The surface that the antibody Fv covered on its target, a TlpA disulfide reductase family protein from Achromobacter, was made up of loops and the neighboring parts of helices and strands. The structures and binding effects described here were a computer model's estimates, and none was measured.

Target: MRRLPWTCLALCAATAIASAQPRPVSRPPAGQAWDFSLPALDGGRFVRLASLEGPVLVNFWSRDCPPCVTELPRLQRFADAHPAWTVLLVSTDAPAAATEFARRHDVRLPVLRPGGNVVALMRAAGNRGGALPLTVATR

Starting binder: VH: QVQLKQSGPGLVAPSQSLSITCTVSGFELFLLHISWVRQPPGKGLEWLGVIWTAGIKYYNSALKSRLTISKDNSKSQVFLKMNSLQSEDTARYYCASLSYYPRPMDYWGQGTSVTVSA VL: DVLMTQSPLSLPVSLGDQASISCRSSQSLLDSDGDTSLEWYLQKPGQSPKLLIYKVSNRASGVPNRFSGSGSGTDFTLKISRVEAEDLGVYYCFQTLNNLGTFGGGTKLEIK

In silico complex, binder last:
Amino acid sequence: MRRLPWTCLALCAATAIASAQPRPVSRPPAGQAWDFSLPALDGGRFVRLASLEGPVLVNFWSRDCPPCVTELPRLQRFADAHPAWTVLLVSTDAPAAATEFARRHDVRLPVLRPGGNVVALMRAAGNRGGALPLTVATR
Amino acid sequence: QVQLKQSGPGLVAPSQSLSITCTVSGFELFLLHISWVRQPPGKGLEWLGVIWTAGIKYYNSALKSRLTISKDNSKSQVFLKMNSLQSEDTARYYCASLSYYPRPMDYWGQGTSVTVSA
Amino acid sequence: DVLMTQSPLSLPVSLGDQASISCRSSQSLLDSDGDTSLEWYLQKPGQSPKLLIYKVSNRASGVPNRFSGSGSGTDFTLKISRVEAEDLGVYYCFQTLNNLGTFGGGTKLEIK
Repeated sequence: MRRLPWTCLALCAATAIASAQPRPVSRPPAGQAWDFSLPALDGGRFVRLASLEGPVLVNFWSRDCPPCVTELPRLQRFADAHPAWTVLLVSTDAPAAATEFARRHDVRLPVLRPGGNVVALMRAAGNRGGALPLTVATR
Repeated sequence: QVQLKQSGPGLVAPSQSLSITCTVSGFELFLLHISWVRQPPGKGLEWLGVIWTAGIKYYNSALKSRLTISKDNSKSQVFLKMNSLQSEDTARYYCASLSYYPRPMDYWGQGTSVTVSA
Repeated sequence: DVLMTQSPLSLPVSLGDQASISCRSSQSLLDSDGDTSLEWYLQKPGQSPKLLIYKVSNRASGVPNRFSGSGSGTDFTLKISRVEAEDLGVYYCFQTLNNLGTFGGGTKLEIK
């Protein structure tokens, strides 16, 4: 395993260990519930955001998005450094393409399939322009 | 509490296949990496392989041609299959969620004792 | 493949002694991100292994501070500052460079 463990958010000085802060980072609009139920990439179980303990970082990505590829190692380092956080990837690709990309890039984070309304989900998190990558912090 | 519970046969004839099921409870399997590790009687630990949360798999190079790791998130189960067993495959087989995502997690199954006898 | 060599194979101690266990890899475990995925496990008789140390020097939850890990590159050490009876068993180092795991051969910590 080329990498393993873990990072912090760079809200203050980025002087400690070279922990990458994923960009851009959004929060759900104040006073609005932001939730979803999406299936795992490798099938079976649906994941409900609200059922997860602790803070969650959700990243929306595509294999055709060069900045998404650049952010992936930073997300993995963040998850390594912050075990209280759950970091989820939501692919906007077809499942076979997302699976092959995950294999090629040694993706260790959990990956979810998009629902039929992933664009609406991203807009509800404040991404009105539809740009990728989008990273949403629930806290 | 996260628990990994193993089931599978304890006695296997030579050249047959081994199948072990590891059932995860108390945590979501889709958030775990599950490794398989074996230990021959009186000997050390040998890593067999891993299945990551996204379904990506890596195997011990020497055993790769005989191993298959798979999972079913809906049943919260991970499976080990090993073909063409020989006497040197006699060991205790463990499933484990080793401690590199999400941290700190260190959960081991109780182990399955497998004897390969002629 | 990365080979992991532990020494000594057996380490007899008296309670209260300091113990030091060495693990050497056949190649540097430093990855391209500057991380080193080297872990230490303790297996007590009749039990599953338990994680002590991860990423060379980080103690796992619940592990007493008398355990410390150090090292870099190819050379790694686990130290126990004052051995207690509950520390007896077999210690294994473990690495996962290039997504392929390897355990060391083990070091048995036992009473003189």

Numbering runs sequentially along each chain, without an antibody scheme. Binder residues are marked VH or VL, and unmarked residues are the target's. The starting binder, which the model could not place reliably, was the first baseline.

VL N99R, when placed in the baseline, shifted predicted binding unfavorably. It put a long cation in place of a small amide in CDR-L3. Neither design had a dependable pose, so contacts could not explain the loss.

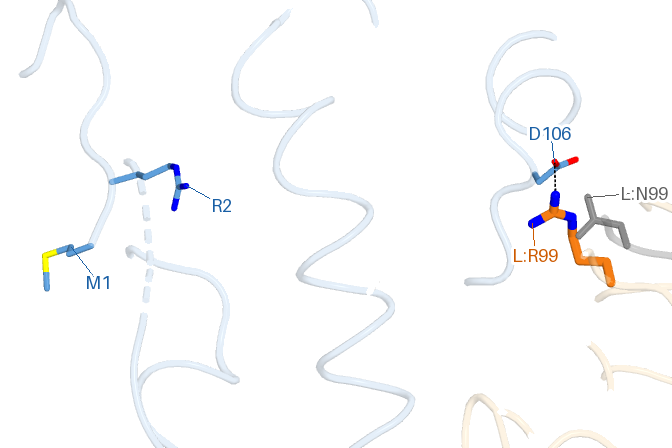
VL N99R near target M1, R2 and D106, with the old side chain gray, the new one orange and target residues blue. Only one of the repeated predictions is pictured each time, with dashes for its possible hydrogen bonds; a bond that most other predictions lack is treated as absent in the text.

With VH H33Y and VH T53I together, modelled binding suffered. The pair enlarged a ring in CDR-H1 and removed a hydroxyl from CDR-H2. The binder's position remained uncertain, and neither mutation could be singled out.

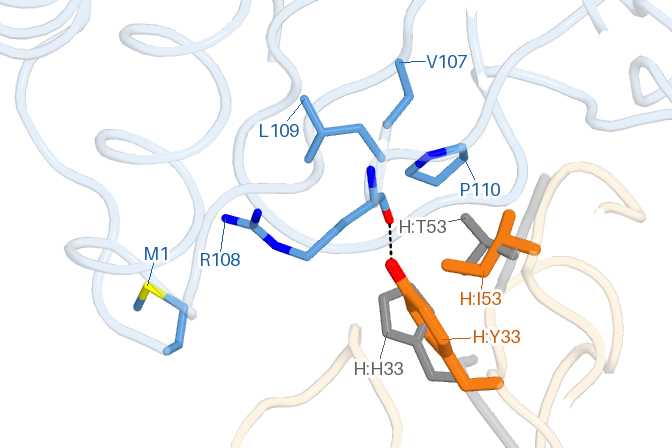
VH H33Y and VH T53I with target V107 through P110.

In the VH A54V variant, predicted recognition of the target improved over the baseline. A credible pose emerged, with the CDR-H2 valine against L41 and V111. Its extra methyl groups probably filled a hydrophobic spot that alanine was too short to reach. This variant became the baseline.

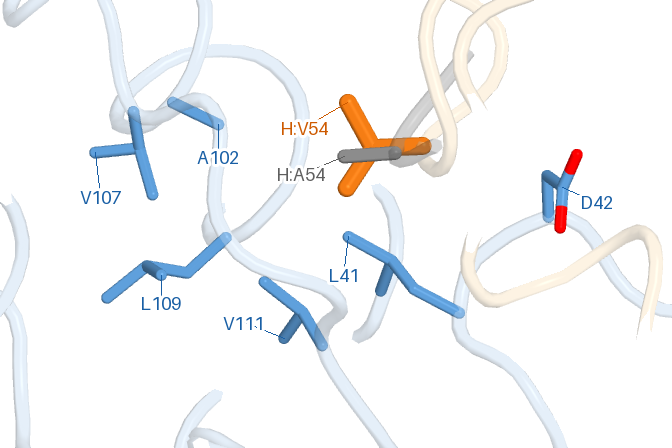
VH A54V with target L41, V107 and V111.

The computed affinity of the VH T53N and VH Y101F variant decreased sharply. VH T53 had rested against P110, and VH Y101 in CDR-H3 against L109, but the model could no longer settle on a pose. Losing either the threonine's methyl or the tyrosine's hydroxyl could have been responsible.

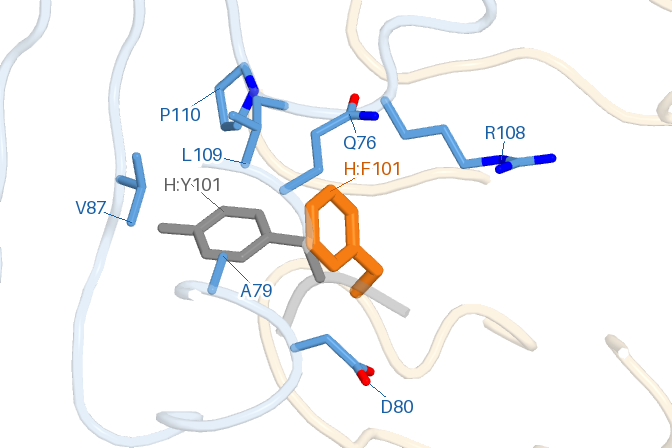
VH Y101F with target D80, L109 and P110.

The binder bearing VH T53F alone was predicted to engage the target far less tightly than the baseline did. Again the pose became unreliable. The space beside P110 apparently accommodated a compact threonine but not an aromatic ring.

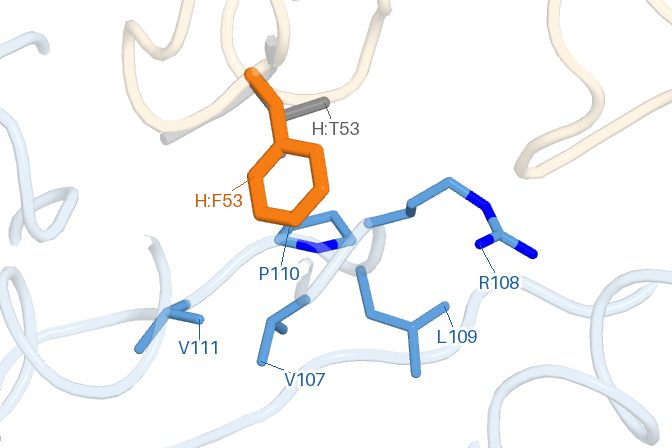
VH T53F with target R108, L109 and P110.

VH Y101S, introduced into the baseline, shifted modelled binding favorably. The tyrosine's contact with L109 was given up, and the serine only grazed D80 on a target helix. With so little new contact, the gain may have come from removing a ring that fitted awkwardly. The serine was carried forward.

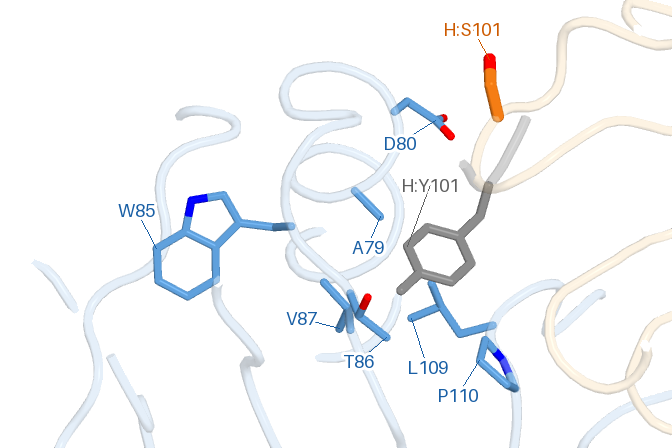
VH Y101S with target A79, D80 and L109.

With VH H33W and VH Y58Q, predicted binding suffered badly. VH H33 had lain against R108 and hydrogen-bonded to its backbone, whereas VH Y58 in CDR-H2 had only brushed R103 and D106. The variant had no trustworthy pose. Disrupting the histidine's closer fit seemed the likelier cause, although it was not tested alone.

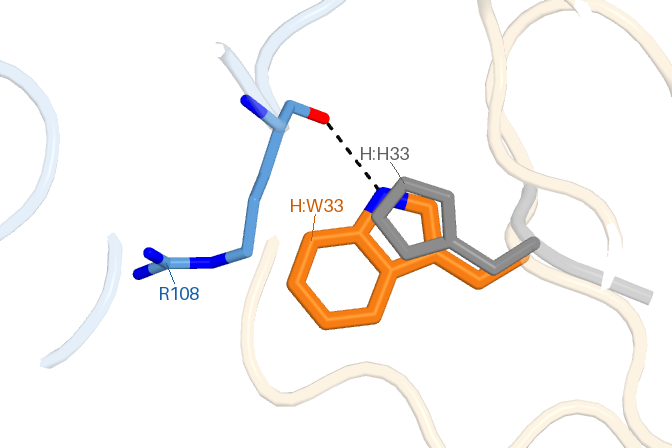
VH H33W beside target R108.

In the VH F30Y variant, computed recognition was much poorer than in the baseline. The CDR-H1 phenylalanine had sat among V47, L88 and P110, and adding a hydroxyl left the binder without a reliable placement. Burying a polar group in this hydrophobic patch, with no hydrogen-bond partner, was probably costly.

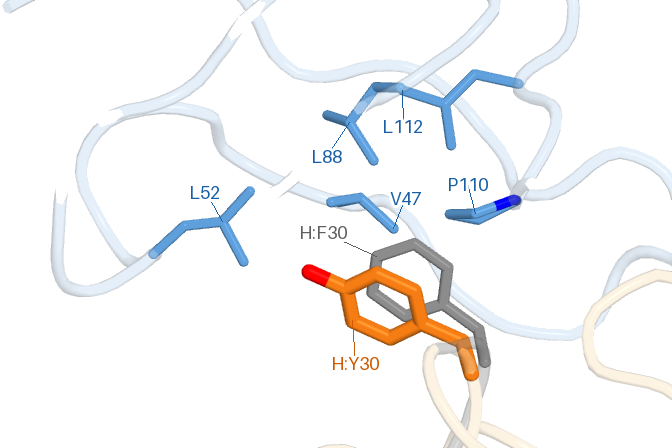
VH F30Y, laid onto the earlier design's pose, with target V47, L88 and P110.

The predicted affinity of the VH F30I and VH T53R variant fell steeply. Both original residues had touched P110, and the new pair gave no convincing pose. Isoleucine offered less hydrophobic surface than phenylalanine, while arginine brought length and charge to an apparently tight site. Either might have been enough.

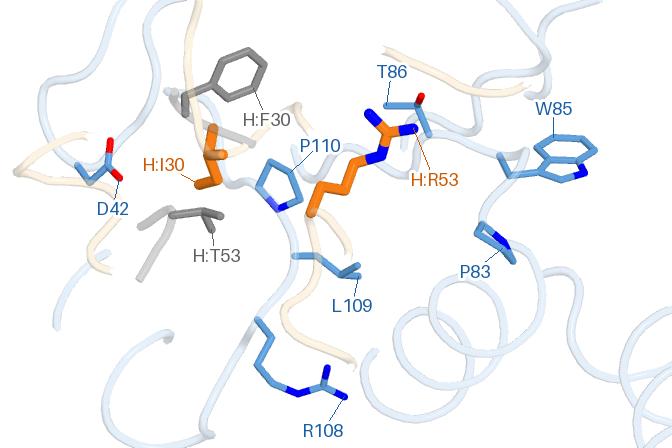
VH F30I and VH T53R with target R108, L109 and P110.

The binder bearing VH S101K and VL D33N was modelled as engaging the target more tightly than the baseline did. The lysine lightly touched A79 as well as D80. In CDR-L1, the asparagine skimmed P73 and R77, where the aspartate had made no lasting contact, and VH P102 came to rest against P83. Both mutations made the binder more positive, which may have suited the area around D80, but their shares could not be separated. Both were kept.

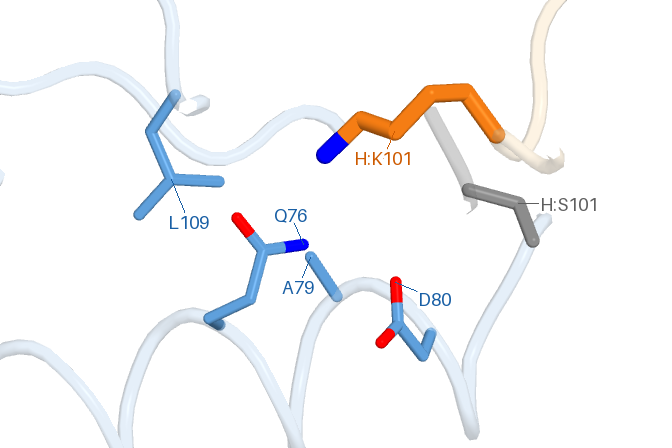
VH S101K with target Q76, A79 and D80.

VH L31I and VL N33L, placed together in the baseline, shifted predicted binding far in the unfavorable direction. The isoleucine still met P110, the new VL leucine still grazed P73 and R77, and framework residue VH N73 lost its contact with G44. These small differences did not account for so large a drop.

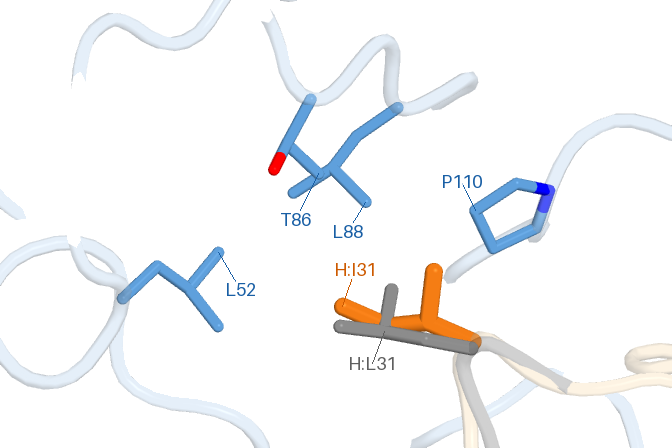
VH L31I with target L88 and P110.

With VH P102R, modelled binding improved. The CDR-H3 proline had touched P83, whereas the arginine lay along Q76, D80 and R108 and formed a salt bridge with D80, which VL K55 no longer did. Next door, VH K101 settled against A79 and hydrogen-bonded to the backbone of H82. The arginine seemed the better partner for D80, and removing the rigid proline may also have let the loop seat more closely. This variant became the baseline.

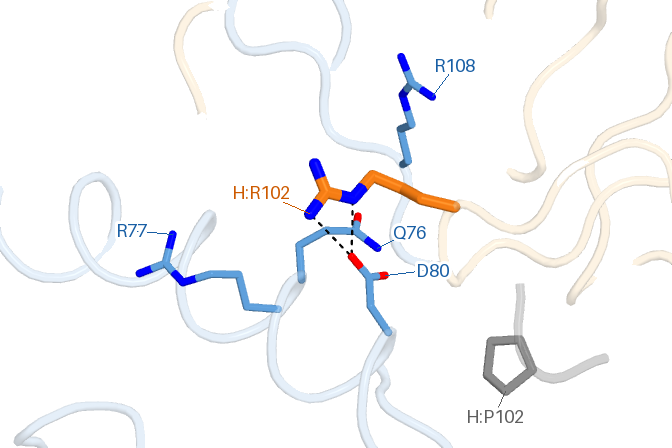
VH P102R, with the old binder laid onto the new pose, beside target Q76, D80 and R108.

In the VH I56M and VH Y100Q variant, predicted recognition was far poorer than in the baseline. VH Y100 in CDR-H3 had lain across L109 and P110, hydrogen-bonding to the backbone of V87 and, through its own backbone, to Q76. Glutamine retained only the P110 contact. In CDR-H2, methionine kept the isoleucine's contact with R103 but lost A102. VH V54 also left L41, and VH N73 left G43 and G44. New contacts, including a restored salt bridge from VL K55 to D80, did not compensate. Losing the tyrosine plausibly mattered most, though the pairing left that unproven.

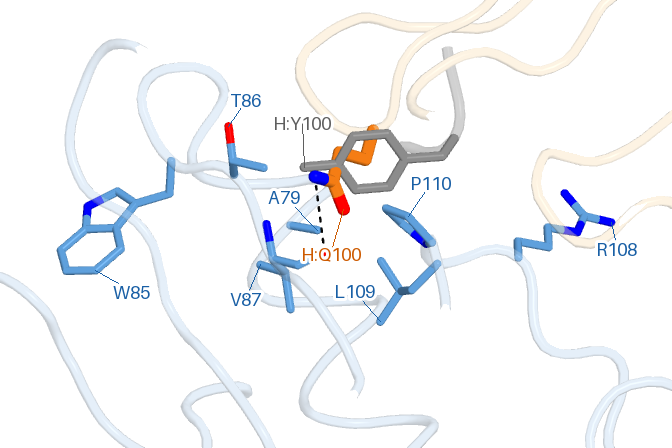
VH Y100Q with target V87, L109 and P110.

The expected affinity of the VH W52Y and VH V54L variant decreased. The CDR-H2 tyrosine met R108 as the tryptophan had, though with a smaller ring. Leucine kept V111 but traded L41 for V107, and VH K101 lost its hydrogen bond to H82. Either a smaller platform for R108 or a poorer fit at VH 54 could have explained the decline.

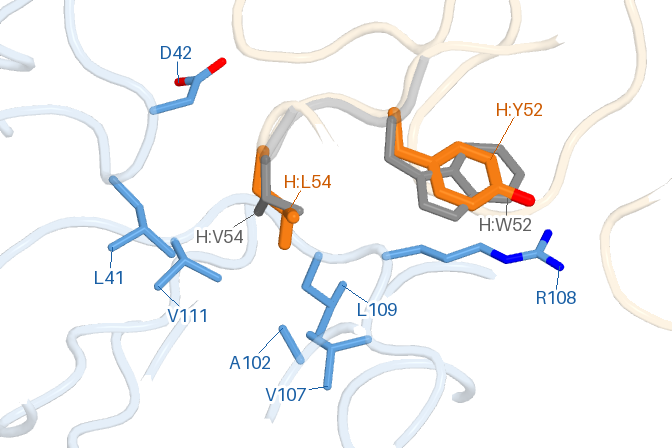
VH W52Y and VH V54L with target L41, V107, R108 and V111.

The binder bearing VH F30W was predicted to engage the target about as tightly as the baseline did. Like phenylalanine, tryptophan touched V47, L88, P110 and L112, but it exchanged A40 and V111 for R45 and L52. VH Y100 also gained contact with V87. The patch therefore seemed to have room for a larger, mostly nonpolar ring, without rewarding it. The baseline kept phenylalanine.

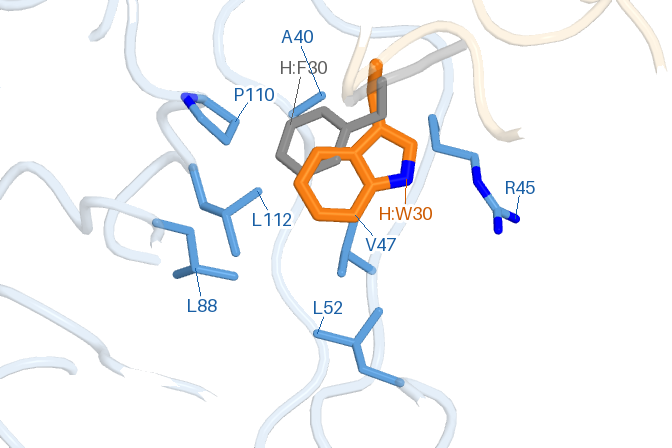
VH F30W with target A40, V47, L52 and L88.

VH F30W and VH R102P, when placed in the baseline, strongly weakened computed binding. Proline touched D80 but could not form the arginine's salt bridge, and the contacts with Q76 and R108 went too. VH Y100 lost its bond to Q76, VH K101 its hold on A79 and H82, and the tryptophan no longer reached L88. VL K55 paired with D80 again, but the like-charged VL D35 also came close to that aspartate. Since VH F30W alone had been about neutral, the proline was the probable cause.

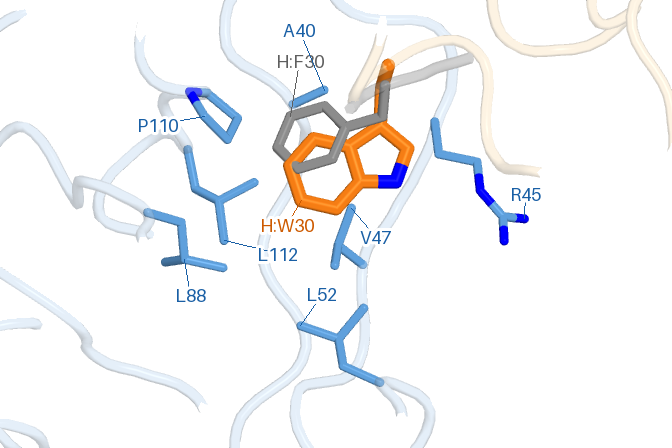
VH F30W with target R45, V47, P110 and L112.

The best design overall was the VH P102R variant, which differed from the start by VH A54V, VH Y101K, VH P102R and VL D33N. It had a confidently modelled interface and far better predicted binding than the starting binder.

Final binder: VH: QVQLKQSGPGLVAPSQSLSITCTVSGFELFLLHISWVRQPPGKGLEWLGVIWTVGIKYYNSALKSRLTISKDNSKSQVFLKMNSLQSEDTARYYCASLSYKRRPMDYWGQGTSVTVSA VL: DVLMTQSPLSLPVSLGDQASISCRSSQSLLDSNGDTSLEWYLQKPGQSPKLLIYKVSNRASGVPNRFSGSGSGTDFTLKISRVEAEDLGVYYCFQTLNNLGTFGGGTKLEIK

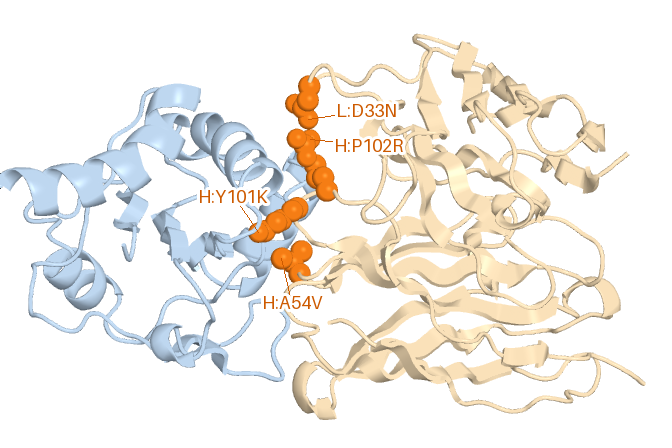
The final complex, with the target pale blue, the binder pale orange and side chains that differ from the start shown as orange spheres.

On this target, the predictions favored hydrophobic cover around P110 and positive charge toward D80. The patch formed by V47, L88, P110 and L112 suited phenylalanine or tryptophan at VH 30, and L41 and V111 suited valine at VH 54. The best design also kept leucine at VH 31 and a compact threonine at VH 53 beside P110, with tyrosine at VH 100 bridging that region and Q76. Arginine at VH 102 paired with D80, while lysine at VH 101 hydrogen-bonded to the backbones of H82, P83 and W85.

R108 was held by VH H33, VH W52 and VL N99, the last also bonding to D106. At the other edge, untested contacts joined VH E28 to R45, and framework residues VH K71, VH N73 and VH S74 to the D42–G44 loop.

The clearest things the predictions disfavored were tyrosine at VH 30, a bulky ring at VH 53 and proline at VH 102. They also preferred serine to tyrosine at VH 101. Replacing VH L31, VH H33, VH W52 or VH Y100 lowered predicted binding each time, but always alongside another mutation, so the case for keeping those residues was less certain.